# Side chain by side chain: a minibinder for 7,8-dihydroneopterin aldolase

Our target is 7,8-dihydroneopterin aldolase from Gammaproteobacteria.

Target sequence: MDIIFLRGLQIETIIGIYDWEREIRQTVVLDLEMATDIRRAAETDDIAHALDYKAVSKRLIEFVENSQFFLVETLAEKVAAILLNEFSIPWVRVTLNKRGAIRGASDVGVLIERGEKPADA

Starting binder sequence: QNDAGLSPSQREERQSARDYLAFLYGEIARYARLTRQAAEAGDEEAFEFNRKFFLNNLRQAAYLERFLQ

Predicted structure:
């Protein structure tokens, strides 16, 4: 199974349950692993057969920037759903980090896996 | 900074805001460095990206400073 990854995608959004959290835009960080078969694109050297990770990042930035969920779990689920449904990615791992939420920790967040991994390619 | 007379949940919320404000001061310094580095490298895209986060973090810190007063 081949993976295209995008790590460290920083996005400002409203997230959290505290009153102050509703009034500021916190930075969340997305790490994505997206199943794909890179052999098709490599055989043709044709961008039409490759996952358009620039389009993915643009879509996710737009969605997350304009969201105001209370829970990181909800935000992560919505991100995974976009990848599965709008980009036809068969399987994703989404890590969503909320930096600064816990004193002494570099970050805290959720890691979710959604979809079905393709048969070994 | 004075938590006297607050409920436990109100104290927790204010402590959370203090913790995040401390984090923001570090982020402000970090984005200031990254903005300067991008300028030195002539990397206009990175300059604008980091400058945006720098300014947004300054605004967030200003709000939290008022929230905590």
């Amino acid at each position: 199974m081949d993976i295209i990854f995008l790590r460290g995608l920083q996005i400002e959004t409203i997230i959290g349950i505290y009153d102050w959290e509703r009034e500021i835009r916190q930075t969340v960080v997305l790490d994505l692993e997206m199943a794909t078969d890179i052999r098709r694109a490599a055989e043709t050297d044709d961008i039409a057969h490759a996952l358009d990770y620039k389009a993915v990042s643009k879509r996710l930035i737009e969605f997350v920037e304009n969201s105001q969920f209370f829970l990181v779990e909800t935000l992560a689920e919505k991100v995974a759903a976009i990848l599965l449904n709008e980009f036809s990615i068969p399987w994703v791992r989404v890590t969503l980090n909320k930096r600064g939420a816990i004193r002494g920790a570099s970050d805290v967040g959720v890691l979710i896996e959604r979809g079905e991994k393709p048969a070994d390619a | 900074q004075n938590d006297a007379g607050l409920s436990p949940s109100q104290r927790e919320e204010r402590q959370s805001a203090r913790d995040y404000l401390a984090f923001l001061y570090g982020e402000i310094a970090r984005y200031a460095r990254l903005t300067r580095q991008a300028a030195e490298a002539g990397d206009e895209e990175a300059f604008e990206f980091n400058r945006k986060f720098f300014l947004n973090n300054l605004r967030q810190a200003a709000y939290l400073e008022r929230f905590l007063q």

Nothing here has been measured in an assay; every structure and every effect on binding is a model's prediction.

## Design 1: E13W

Let's take the starting binder as our baseline and put tryptophan at position 13, in helix 1. The original glutamate rests against target Y18 and W20, forms hydrogen bonds with target W20 and the D19 backbone, and sits near that aspartate's negative charge.

Predicted affinity is lower. W13 reaches target I17 and Y18 but gives up both hydrogen bonds, a loss the larger ring apparently cannot repay. We keep the glutamate.

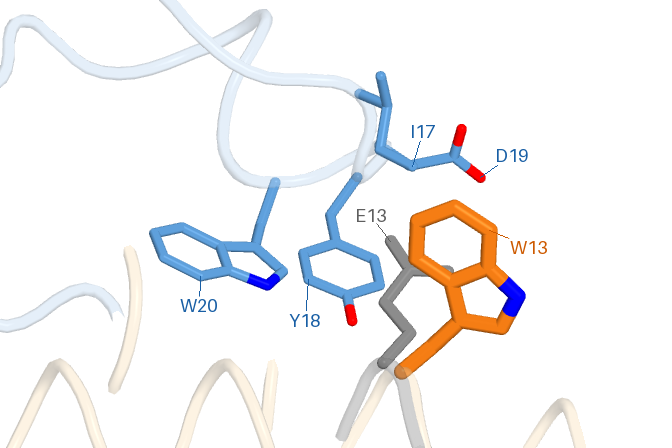
E13W, with the old side chain in gray, the new one in orange, and target I17, Y18, D19 and W20 in blue. Each close-up shows one of several predicted models, with close polar atoms joined by dashes; a bond that most other predictions lack is treated as absent in the text.

## Design 2: F67Y

Over on helix 2, binder F67 lies against target W20. Changing it to tyrosine adds just a hydroxyl group.

The modelled interface improves, and this becomes our baseline. Y67 still meets target W20, while binder S16 gains a hydrogen bond to the same tryptophan. The benefit may therefore come from a small adjustment in how the helices settle around it.

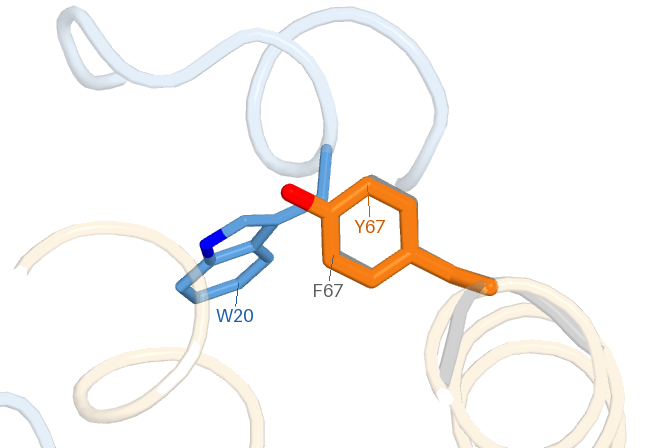
F67Y beside target W20.

## Design 3: E13A

What if we shorten binder E13 to alanine? That removes the carboxylate that bonds to the backbone of target D19 while facing its like charge.

Predicted affinity is essentially unchanged, so the baseline stays. A13 keeps contact with target Y18 and a backbone hydrogen bond to W20. Binder Y67 picks up target D19, but binder S16 loses its bond to target W20. These gains and losses plausibly cancel.

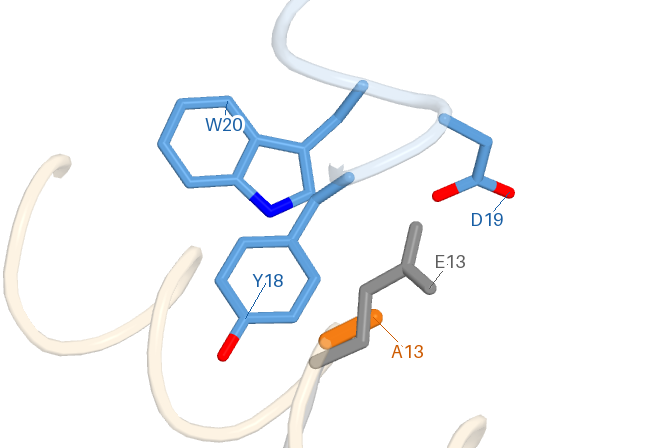
E13A with target Y18, D19 and W20.

## Design 4: E12Y and F53L

Now we change both helices. Binder E12, which only grazes target Y18 in this baseline, becomes tyrosine. Binder F53, which covers Q10 and the target's own E12, becomes leucine.

This design is predicted to bind more weakly. Y12 makes little more of target Y18, L53 hardly reaches target E12, and binder N56 loses its packing there. Leucine probably fills the site less well than a flat ring, although we cannot separate the two substitutions.

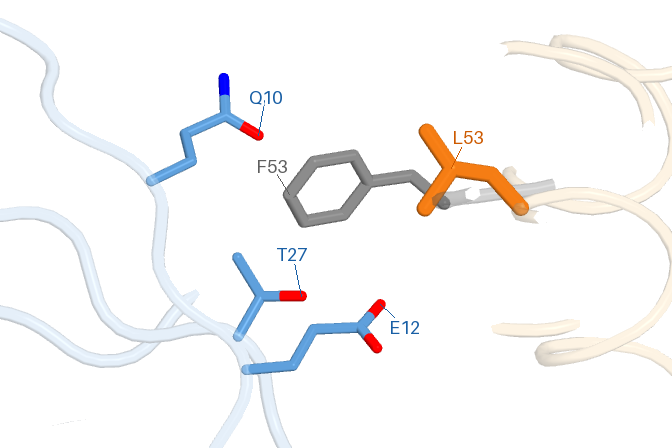
F53L with target Q10, E12 and T27.

## Design 5: E27A and F49K

Binder E27 forms a salt bridge with target R99, and binder F49 brushes target Q10. They become alanine and lysine, respectively.

Together they are predicted to impair binding. Neither new residue holds a lasting contact with the target. Losing the charge pair is the likeliest cost, though the lysine could contribute too.

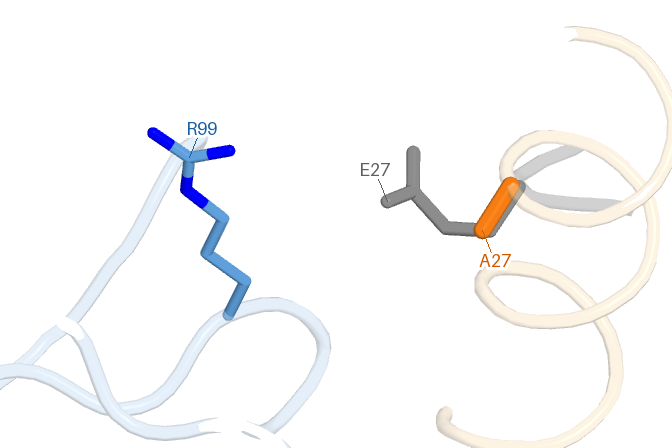
E27A opposite target R99.

## Design 6: E13K, A17Y, F23Q and E27R

These substitutions run along helix 1. In the baseline, E13 meets target Y18, D19 and W20, A17 sits against target W20, F23 lies over target R99 and G100, and E27 pairs with that arginine.

Predicted affinity is far lower. The model cannot place the binder with confidence, so we have no new contacts to interpret. We can suspect repulsion between binder R27 and target R99, or crowding by binder Y17, but cannot single out a cause.

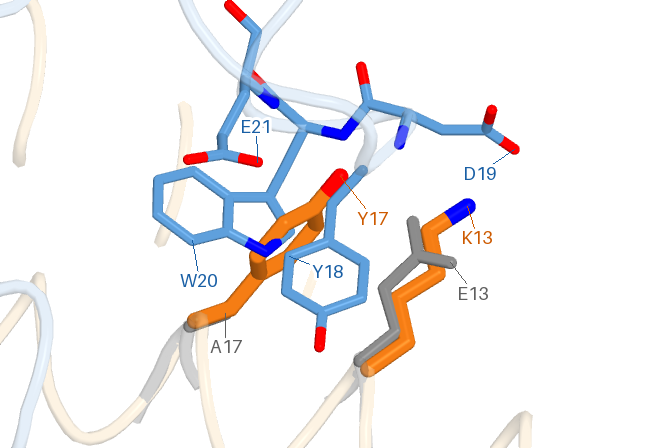
E13K and A17Y, superimposed on the baseline's pose, with target Y18, D19, W20 and E21.

## Design 7: E13A and S16A

Alanine returns at position 13, this time with another a helical turn away. The serine it replaces, binder S16, touches target Y18 and hydrogen-bonds to target W20.

The pair is predicted to stabilize the complex, and we carry both forward. Both alanines nestle against target Y18, binder E12 now packs there too, and binder Y67 bonds to target D19. Remember that E13A alone is neutral, so S16A makes the difference in this background. Perhaps small side chains let the helix sit more snugly against the ring.

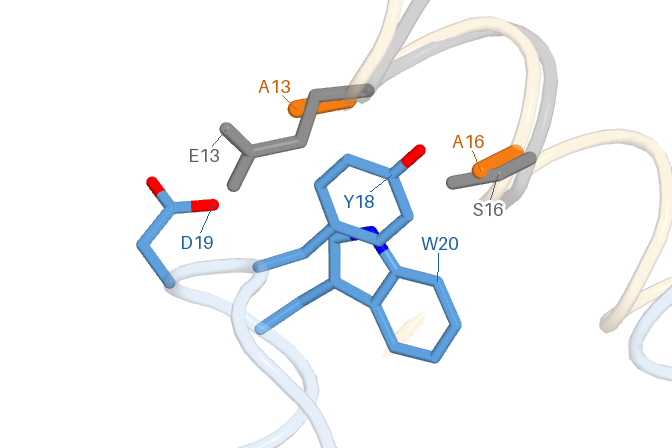
E13A and S16A alongside target Y18, D19 and W20.

## Design 8: A13R, A17K, R30K and Q60W

Binder A13 and A17 face target Y18 and W20, and binder R30 sits near the like-charged target R99. On helix 2, Q60 touches target I24 and R25 and hydrogen-bonds to the R25 backbone.

With all four replaced, the modelled interface deteriorates sharply. R13, K17 and K30 keep their predecessors' contacts. W60, however, loses the backbone bond, and binder F53 comes away from target E12 and T27. The bulky tryptophan may disturb helix 2, though the other substitutions could share the blame.

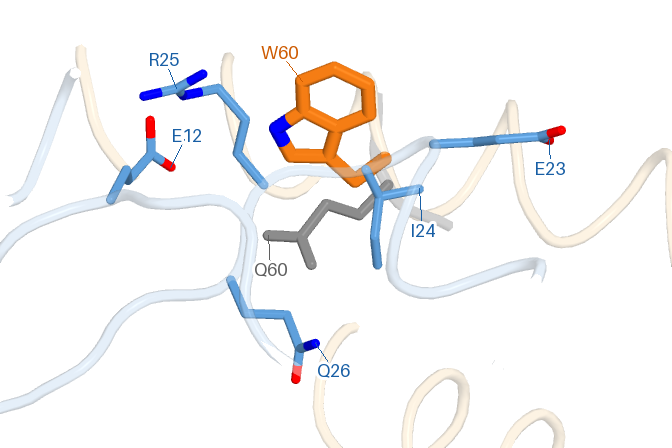
Q60W among target E12, E23, I24, R25 and Q26.

## Design 9: E12F, A13R, A16V and Y20N

Binder E12, A13 and A16 all contact target Y18. Binder Y20 has a wider reach, spanning target W20, I24, Q26 and G100.

The combination is predicted to destabilize the complex. R13 does gain a salt bridge to target D19, and V16 adds contact with target W20. But F12 loses the hydrogen bond to target Y18, and N20 touches only target W20. Those losses plausibly outweigh the new charge pair.

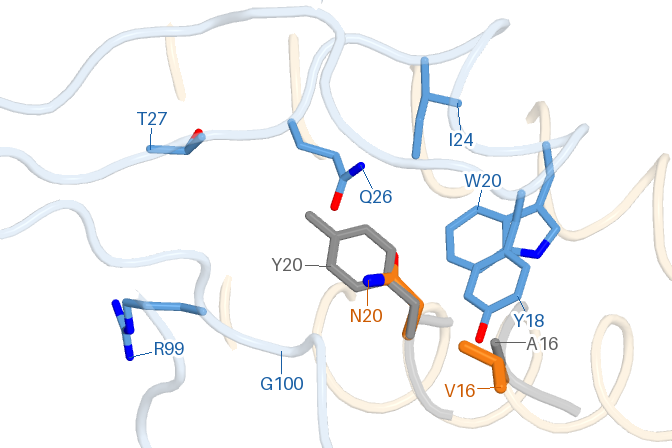
Y20N and A16V with target Y18, W20, I24, Q26, T27, R99 and G100.

## Design 10: F49Y and F53L

Consider two neighbouring phenylalanines on helix 2. F49 leans on target Q10, while F53 spreads across target Q10, E12 and T27.

Replacing them lowers predicted affinity. Neither Y49 nor L53 stays in touch with the target, and hydrogen bonds disappear between binder Y31 and target Q10, and between binder N56 and target E12. As in design 4, the ring at 53 seems to support its neighbours' contacts as well as its own.

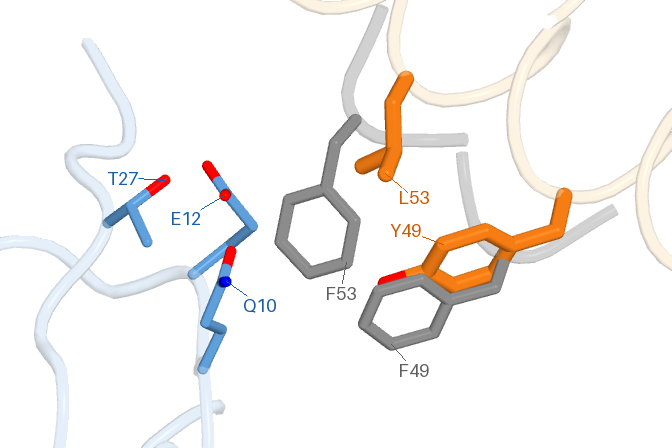
F53L and F49Y facing target Q10, E12 and T27.

## Design 11: F49Y and Y63V

Here F49Y, next to target Q10, has a different partner. Valine replaces binder Y63, whose ring contacts target W20, E23 and I24.

The design is predicted to bind more tightly and becomes the baseline. With F53 in place, Y49 hydrogen-bonds to target Q10, and binder K52 gains a salt bridge to target E12. V63 retains only target I24, and binder Y67 lets go of target D19. The new polar contacts may explain the gain, but neither substitution is tested alone.

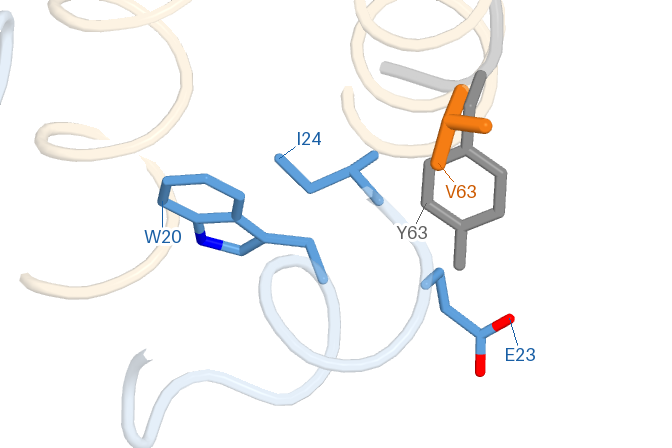
Y63V near target W20, E23 and I24.

## Design 12: F53K

Binder F53 lies across target Q10, E12 and T27. What happens if lysine offers that glutamate an opposite charge?

This single substitution is predicted to impair binding severely. K53 does form the salt bridge, but binder K52 loses its own, the ring's packing is gone, and binder Y31 and Y49 both lose hydrogen bonds to target Q10. We can infer that this patch, polar as it is, favors a broad aromatic surface over an extra charge.

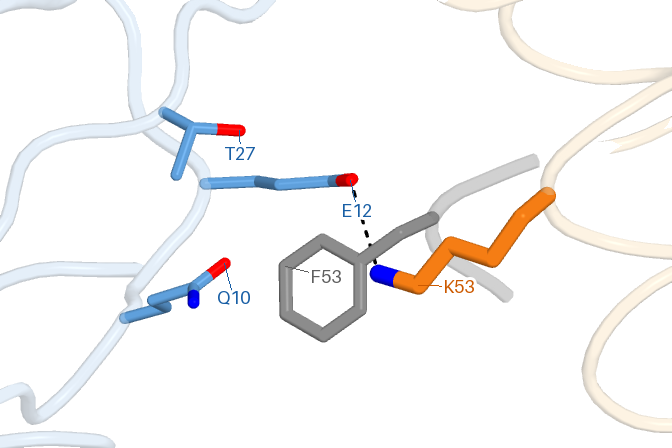
F53K with target Q10, E12 and T27.

## Design 13: E45D

Binder E45, on helix 2, has no persistent contact with the target. Aspartate keeps its charge on a shorter side chain.

Predicted affinity stays about level, and the baseline stands. D45 does not engage the target either, which is presumably why the change matters so little.

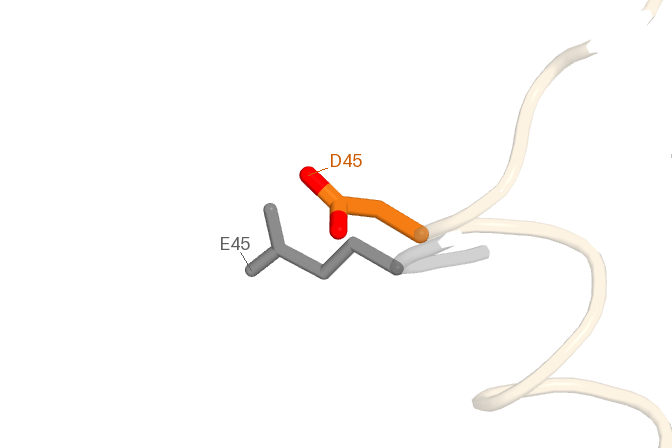
E45D, with no target residue near enough to show.

## Design 14: Y31L, E45D, F54Y and N57S

Of these four binder positions, only Y31 has a regular partner, through a hydrogen bond to target Q10.

Predicted affinity is higher, so all four substitutions join the baseline. None of the new residues makes a sustained target contact, and the contacts do not explain the gain. An effect on how the binder's helices pack together is possible, but that is conjecture.

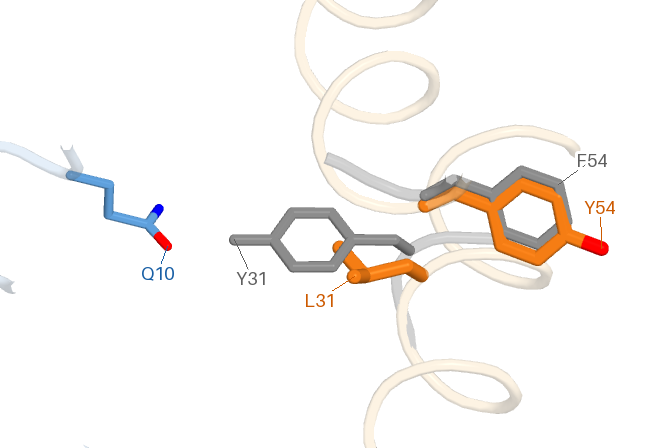
Y31L and F54Y with target Q10.

## Design 15: E27D and V63M

We shorten the binder acid that pairs with target R99 and lengthen binder V63, which touches target I24.

There is no appreciable change in predicted binding, and neither substitution is kept. D27 preserves the salt bridge, M63 extends to target W20 and E23 as well as I24, and binder Y67 regains target D19. Both positions may be tolerant, or their effects may offset each other. Notice that more contacts need not mean higher predicted affinity.

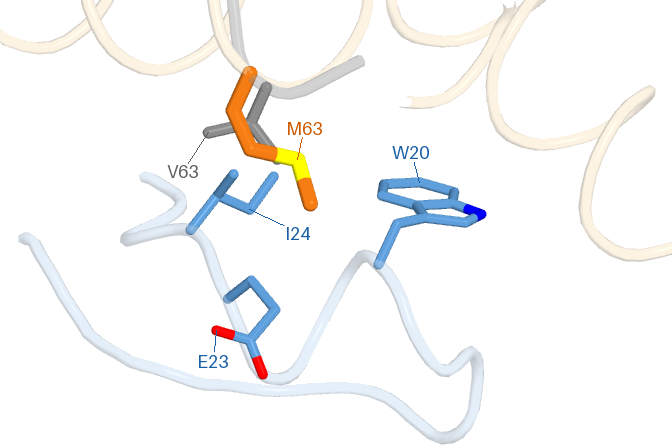
V63M beside target W20, E23 and I24.

## Design 16: E12W and A17I

Binder E12 hydrogen-bonds to target Y18, and binder A17 rests on target W20. Each receives a larger, hydrophobic side chain.

The modelled interface deteriorates. W12 scarcely meets target Y18, though I17 keeps contact with target W20. Binder A13 loses its hold on both rings, and binder D19 loses its salt bridge to target R103. The added bulk may be nudging helix 1 out of position.

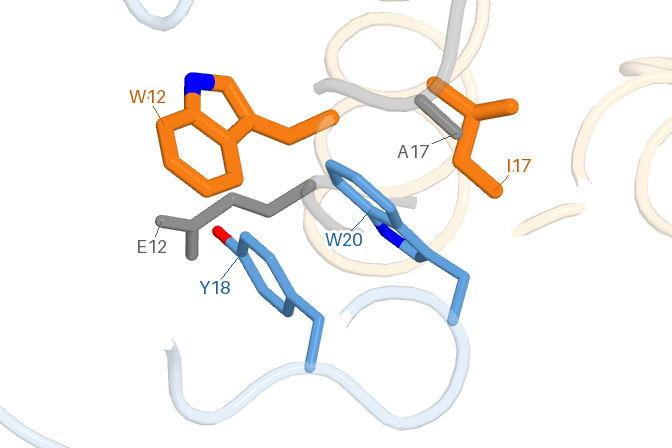
A17I and E12W with target Y18 and W20.

## What this target wants from a binder

Design 14 is the best overall, with far higher predicted affinity than the start and a confidently modelled interface. It carries E13A, S16A, Y31L, E45D, F49Y, F54Y, N57S, Y63V and F67Y.

Final binder sequence: QNDAGLSPSQREARQAARDYLAFLYGEIARLARLTRQAAEAGDEDAFEYNRKFYLNSLRQAAVLERYLQ

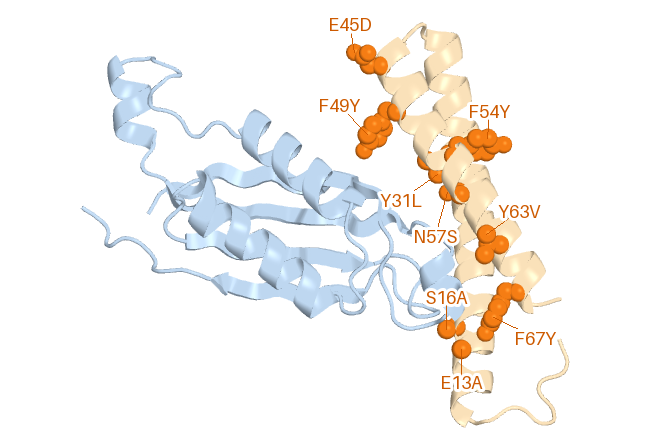
The whole final complex, with the target in pale blue, the binder in pale orange and side chains that differ from the start as orange spheres.

On helix 1, the predictions favor alanines at 13, 16 and 17 against target Y18 and W20, with binder E12 bonding to the tyrosine. They favor retaining binder Y20 across target W20, I24, Q26 and G100, and binder F23 over target R99 and G100. Acids at binder positions 19 and 27 complement target R103 and R99.

On helix 2, the clearest preference is for phenylalanine at 53, against target Q10, E12 and T27. Around it, binder Y49, K52 and N56 supply polar partners, and Q60 bonds to the target's R25 backbone. Valine suffices at 63, while binder L64 and Y67 meet target W20.

The predictions argue against replacing the ring at 53 or putting tryptophan at 13. More tentatively, since these substitutions come in groups, they discourage bulky residues at 12, 17 and 60, shrinking binder Y20, and removing the acid at 27.